# A minibinder against a PemK/MazF family toxin

The target was a type II toxin-antitoxin system PemK/MazF family toxin from Bacillota.

Target sequence: MQTENKEKVKRGEIYLHDFGNNAGSIQNGVRPVLVVQCDEGNQASMTTVVAALTSVIKKRYLPSHIILGDKFGLKEPSMVMLEQLKTVNQSELVEYIGFVDNEYLLRKVNHGLKKALGLWVDKPQKHKGDIRCLCPACLQAYKKTQNYIVRRLDPLASKREKCDKCDNMGWDYIIYERCTSTGDKEVQADE

Starting binder sequence: GKLTKAEYEQLLADYRELKAEYPQFKIDLAEFKPFAAQQIDNSRANGASEEDYQEEKYYYEYEIDVNKVYIKAMKWALAAMAQTLAENLQ

Backbone model:
């Protein structure tokens, strides 16, 4: 049992990690990783558990995919994939990049780890928007009514999919219904 | 690196599509922001618990931040695509 002279990694820190050369869908090369092991474990072990980051932002709607952006020392907009965990030696984490110093993001990381591993499921979160695949014509139908707020879900997606309403190809959008005015309208009248 | 003709043409098409999407994405985010603010205010006005109010606020704030990240990512991708296209004209 060795007490290290070196400072141990902490949960929430981001490092560069060299995955080496791998076959198939395993990550290759030098990429950022997020330390997700608890600090008690980090202090007690020569290893830690990390989650891979990617600059290819896909399937962001998955609870295990958390967008970190180009913050915390990251040079490119990046997303952590909490289903892609790896045990590494702490000695392999040489180049410190930064630390996720955002309580909201760390809460999303906690939730995403639970979902990725099939652990305790919180009360189902009610979806705030509706996700639909829309071709250009069906998109315009939503926009024409002005009853909806519509945003492209992933503007970097590389592959169109079949529209939910017709046989044409389209992209995924997230759709919200606009609120109608209520008794609180008098507050807005002072604008 | 060197691109085949087919790869070059595909990259050019992807570049043009993303370049057209970029301003629309910013317009859509600008429309979403006041909507998000209204949903957050409604939660408090409707008597949500502090926990439920904070969850609503975090959801919309995260969605706005995600879209700001996408704006930066689209800008980077466009610049990288433009550079690669230019290098393959020579």
């Amino acid at each position: 049992m060795q007490t290290e002279n070196k400072e141990k990694v902490k949960r929430g820190e981001i490092y560069l990690h060299d995955f080496g050369n791998n076959a198939g869908s395993i990550q290759n090369g030098v990429r950022p990783v997020l330390v997700v092991q608890c600090d008690e474990g980090n202090q007690a072990s020569m290893t830690t558990v990390v989650a891979a980051l990617t600059s290819v932002i896909k399937k962001r709607y998955l609870p295990s995919h958390i967008i970190l952006g180009d913050k915390f020392g990251l040079k490119e907009p990046s997303m952590v994939m909490l289903e892609q965990l790896k045990t590494v030696n702490q000695s392999e984490l040489v180049e410190y990049i930064g630390f996720v110093d955002n309580e909201y993001l760390l809460r999303k990381v906690n939730h995403g780890l639970k979902k990725a591993l099939g652990l305790w499921v919180d009360k189902p979160q009610k979806h705030k928007g509706d996700i639909r695949c829309l071709c250009p014509a069906c998109l315009q139908a939503y926009k024409k009514t002005q009853n909806y707020i519509v945003r492209r879900l992933d503007p970097l997606a590389s592959k169109r999919e079949k529209c939910d309403k017709c046989d044409n190809m389209g992209w995924d959008y997230i759709i919200y219904e606009r609120c109608t005015s209520t008794g609180d309208k008098e507050v807005q009248a002072d604008e | 690196g060197k691109l085949t003709k087919a790869e070059y043409e595909q990259l050019l098409a992807d570049y043009r599509e993303l370049k057209a999407e970029y301003p629309q994405f910013k317009i859509d985010l600008a429309e979403f922001k006041p909507f998000a603010a209204q949903q957050i205010d409604n939660s408090r006005a409707n008597g949500a618990s502090e926990e439920d109010y904070q969850e609503e606020k975090y959801y919309y704030e995260y969605e706005i931040d995600v879209n700001k990240v996408y704006i930066k990512a689209m800008k980077w991708a466009l610049a990288a695509m433009a550079q690669t296209l230019a290098e393959n004209l020579q």

All structures and binding effects described here were computed, and none was measured.

## Step 1: A73L

Introducing A73L into the starting binder gave tighter predicted binding. The alanine, in the binder's second helix, had touched only target P77, whereas leucine also reached target I57 and L156. The larger side chain probably covered this hydrophobic patch more fully. The variant became the running best.

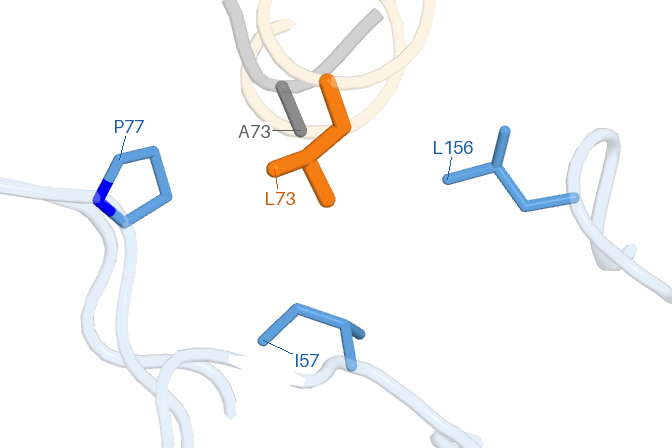
A73L beside target I57, P77 and L156, with the old side chain in gray, the new one in orange and target residues in blue. These views use one predicted model apiece and draw its polar contacts as dashes; the text follows the consensus of the predictions, so the two can differ.

## Step 2: E63Q

The E63Q variant's predicted affinity decreased. Binder E63, in the second helix, had formed salt bridges with target R60 and R151. Glutamine, similar in size but neutral, made only a hydrogen bond to R151, and neighbouring binder Y62 lost its hydrogen bond to the target backbone. The arginines appeared to favor a negative charge, and E63 stayed.

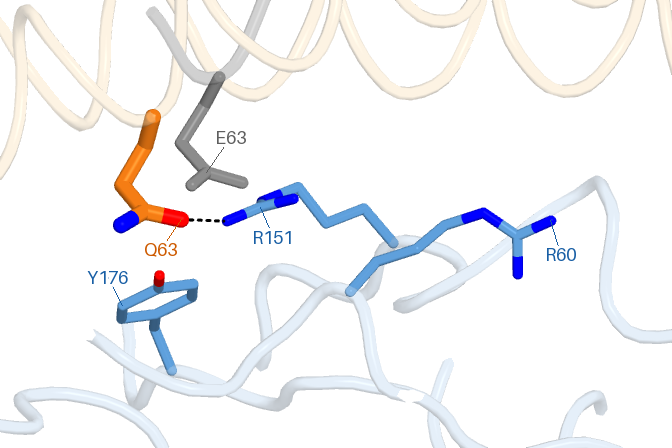
E63Q with target R60, R151 and Y176.

## Step 3: F25Y

Set against the running best, F25Y was about level in computed binding. At this first-helix position, both rings lay against target R152 and P155. The added hydroxyl made no hydrogen bond to the target, suggesting that the ring supplied what mattered. F25 was retained.

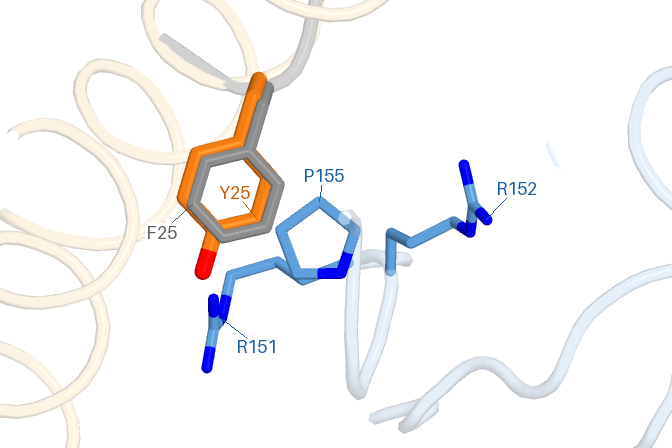
F25Y with target R151, R152 and P155.

## Step 4: N67D

Compared with the running best, N67D was predicted to enhance affinity. In the second helix, asparagine's hydrogen bond to target R151 gave way to a salt bridge from aspartate. Binder E63 also gained packing and a backbone hydrogen bond with that arginine. Adding charge with little change of shape probably secured R151 more firmly. N67D joined A73L in the running best.

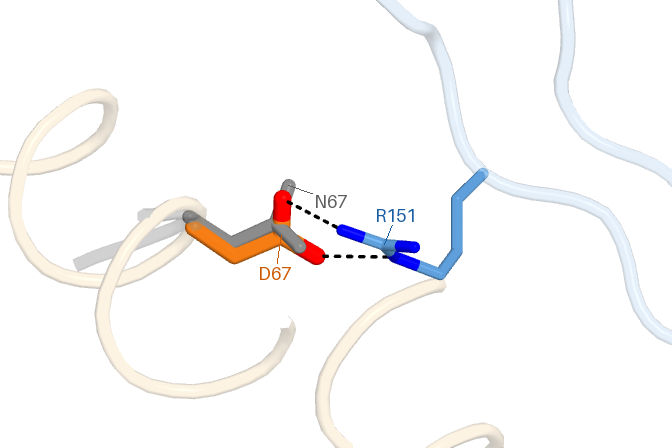
N67D beside target R151.

## Step 5: E63Q alongside D67

When E63Q was introduced with binder D67 present, modelled binding loosened. Glutamine only grazed target R60, R151 and Y176, giving up glutamate's salt bridges to the arginines. The nearby aspartate apparently could not stand in for the missing charge, so E63 was kept.

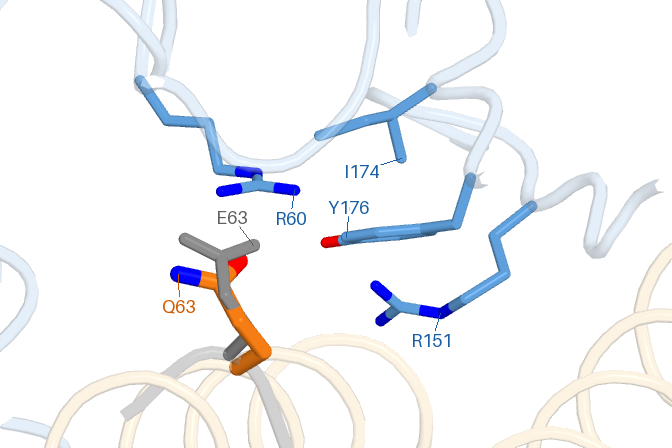
E63Q with target R60, R151, I174 and Y176.

## Step 6: V66E

The V66E variant's computed affinity fell. Valine, in the second helix, had rested against target R60 and I67. Glutamate bridged to target K108 instead, while binder E63 lost its salt bridge to R60 and binder L73 parted from target P77. The new ion pair seemingly did not repay the disturbed packing, and V66 remained.

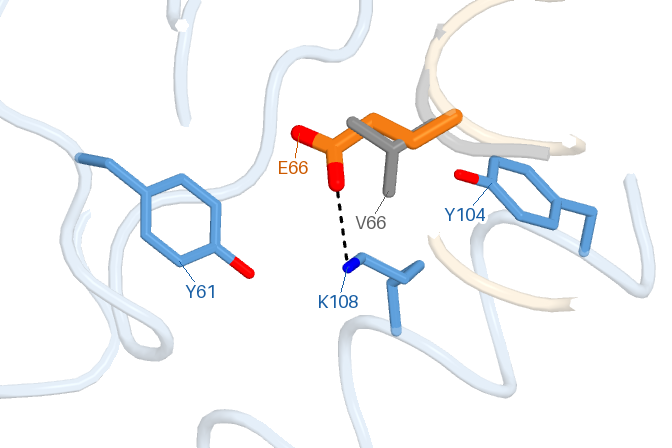
V66E with target Y61, Y104 and K108, the old binder laid onto the new pose.

## Step 7: M74E

The replacement M74E underperformed the running best in predicted binding. Methionine had extended from the second helix onto target P155 and L156, but glutamate found no lasting contact. This nonpolar surface probably offered a carboxylate nothing in exchange for its surrounding water. M74 was kept.

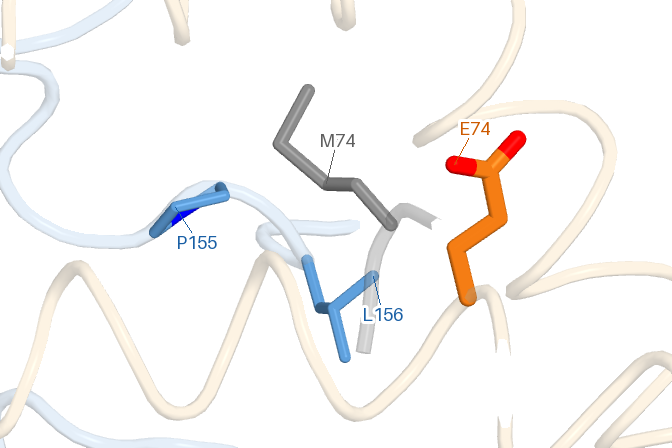
M74E beside target P155 and L156.

## Step 8: Y62A

Relative to the running best, Y62A was predicted to reduce affinity sharply. This second-helix tyrosine had nestled among target I66, I67, Y104, L105 and K108 and hydrogen-bonded to the backbone of I67. Alanine retained only packing with I67. Binder E51, Q54 and Y58 picked up contacts, but these apparently could not replace a well-seated ring and its hydroxyl. Y62 stayed.

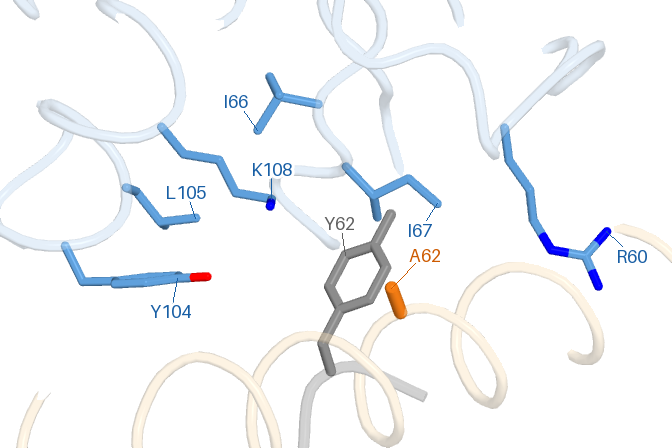
Y62A among target R60, I66, I67, Y104, L105 and K108.

## Step 9: L73V

Introducing L73V left predicted binding about steady. In the running best, binder L73 touched target P77 and L156 but no longer I57, and valine made the same contacts. Since alanine had reached only P77, a hydrophobic side chain large enough to meet L156 seemed sufficient. Leucine was carried forward.

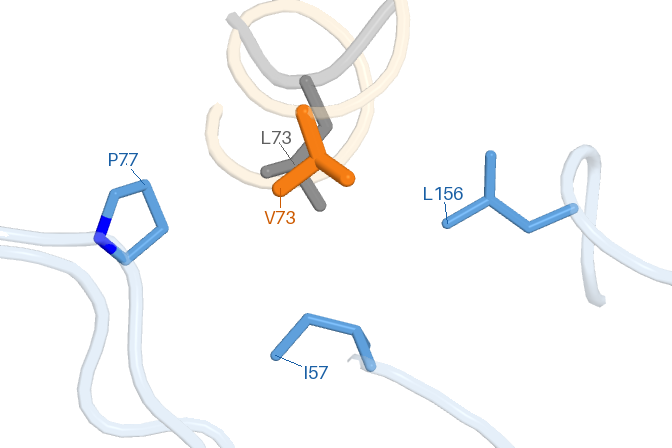
L73V with target I57, P77 and L156.

## Step 10: D14E and Q24E

The predicted affinity of the variant carrying D14E and Q24E dropped steeply. Both replacements lay in the binder's first helix, where D14 had no stable target contact and Q24 only brushed target K143. The variant could not be placed on the target with confidence. The earlier contacts did not explain so large an effect, and neither replacement could be blamed individually. Both were discarded.

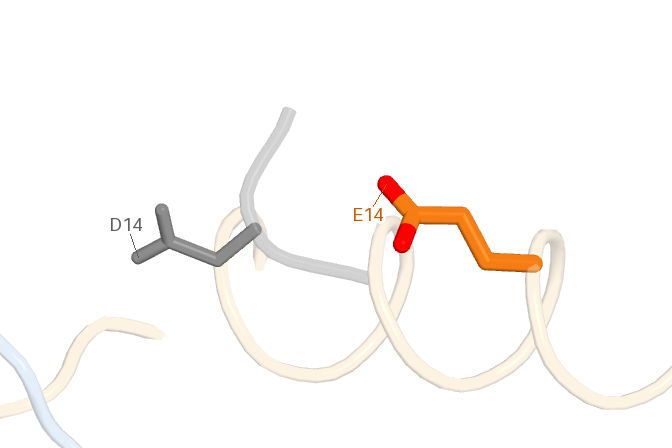
D14E, with the variant laid onto the earlier design's pose and no target residue close enough to draw.

## Step 11: Y58G and Y59D

Taken together, Y58G and Y59D outperformed the running best in computed binding. In the second helix, binder Y58 had leaned on target Y104, while binder Y59 had packed against target K128 and Y176 and hydrogen-bonded to the latter. Afterwards, G58 scarcely met Y104, and D59 both packed against it and formed a hydrogen bond to it.

Removing the ring at position 58 may have let aspartate approach Y104, but neither replacement was tested alone, so the gain belonged to the pair. Both entered the running best.

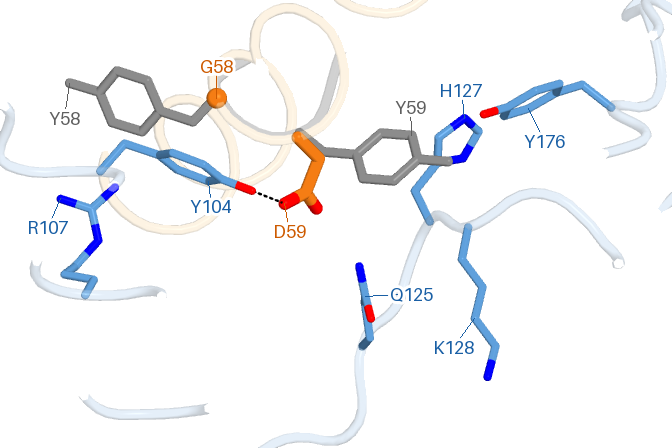
Y58G and Y59D with target Y104, R107, Q125, H127, K128 and Y176.

## Step 12: F35A

Against the new running best, F35A was predicted to reduce affinity. The first-helix phenylalanine had spanned target I149 and Y176, whereas alanine reached only I149. Binder E63 also lost its packing and backbone hydrogen bond with target R151. A methyl group was probably too small to cover these strand residues, and F35 was retained.

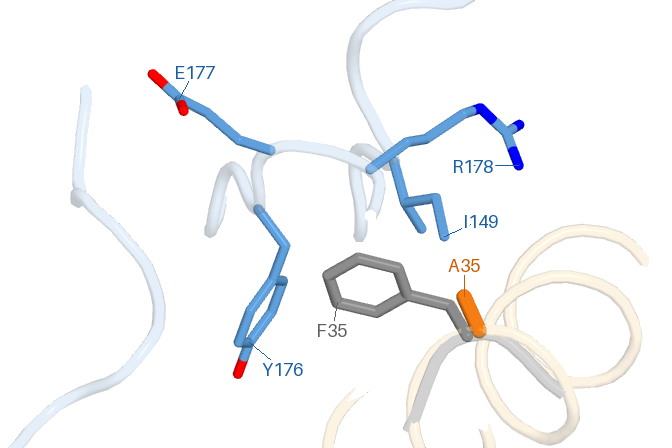
F35A with target I149, Y176, E177 and R178.

## Step 13: F32D

With F32D introduced, modelled binding became far looser. Binder F32 had lain against target I149, R151 and Y176, but aspartate held no persistent contact, even with the arginine. Along the same first helix, binder L18 lost its packing with target L156, and binder F25 with target R152 and P155. The ring therefore seemed to help seat much of the helix. F32 stayed.

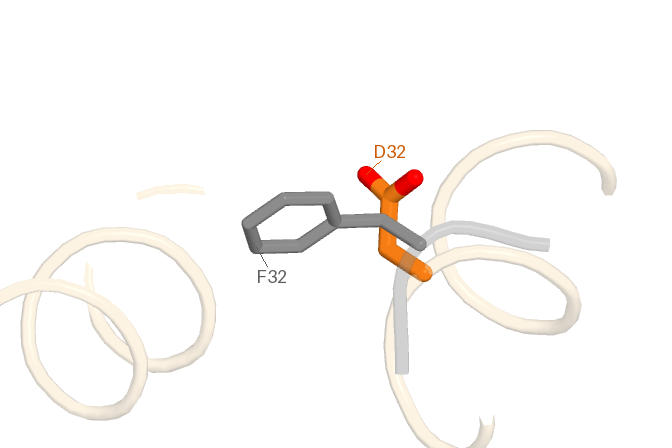
F32D, with the old binder laid onto the new pose and no target residue near enough to draw.

## Step 14: E55Y

The E55Y variant's predicted affinity was roughly maintained. This second-helix glutamate had formed a salt bridge with target R107. Tyrosine instead packed against target Y104 and Q125 and hydrogen-bonded to Q125. The exchange appeared to be about even, and the running best kept E55.

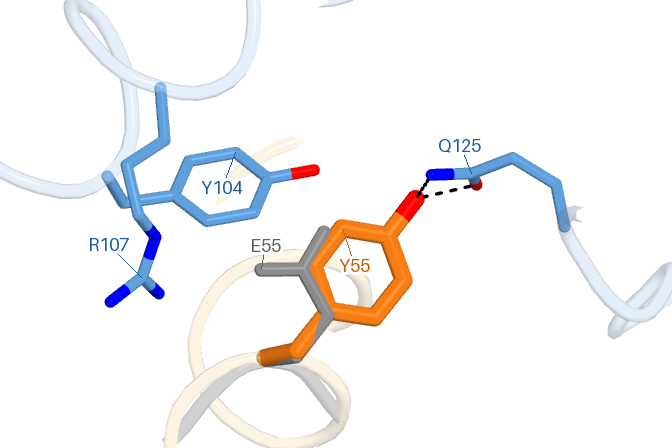
E55Y with target Y104, R107 and Q125.

## Step 15: A6E

In computed binding, A6E stood about equal to the running best. Neither alanine nor glutamate, early in the binder's first helix, made sustained contact with the target, which probably explained the tolerance for added charge. The replacement was not carried forward.

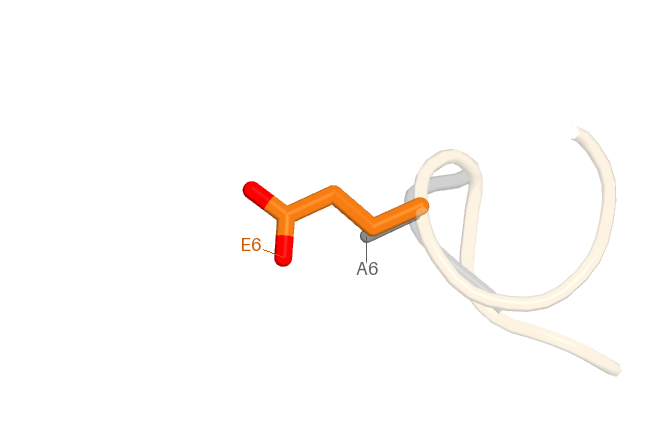
A6E, with no target residue close enough to be shown.

## The final design

The best design overall carried A73L, N67D, Y58G and Y59D. It ranked far above the starting binder in predicted binding, and its interface was modelled with confidence.

Final binder sequence: GKLTKAEYEQLLADYRELKAEYPQFKIDLAEFKPFAAQQIDNSRANGASEEDYQEEKGDYEYEIDVDKVYIKLMKWALAAMAQTLAENLQ

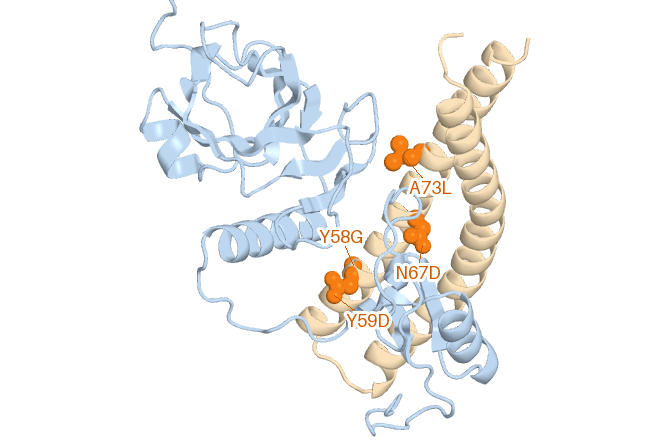
The whole final complex, with the target in pale blue, the binder in pale orange and the side chains that differ from the start as orange spheres.

## What the predictions favored

The predictions favored large aromatic side chains at binder positions 32 and 62. F32, supported by F35, covered the target strands around I149 and Y176. Y62 lay between target I67 and the helix bearing Y104. Smaller nonpolar contacts added to these: binder V66 against target I67, binder M74 against target P155 and L156, and leucine or valine at position 73 against target P77 and L156.

Negative charge was favored at binder position 63, facing target R60 and R151, and at position 67, facing R151. Near target Y104, binder G58 and D59 were preferred as a pair over the original tyrosines. Binder positions 25 and 55 tolerated tyrosine, and position 6 tolerated glutamate.

The changes to avoid, by these predictions, were trimming binder F35 or Y62 to alanine, neutralizing E63, and combining D14E with Q24E. Acidic residues were also disfavored at the binder's packing positions 32, 66 and 74, even where one of them formed a new salt bridge.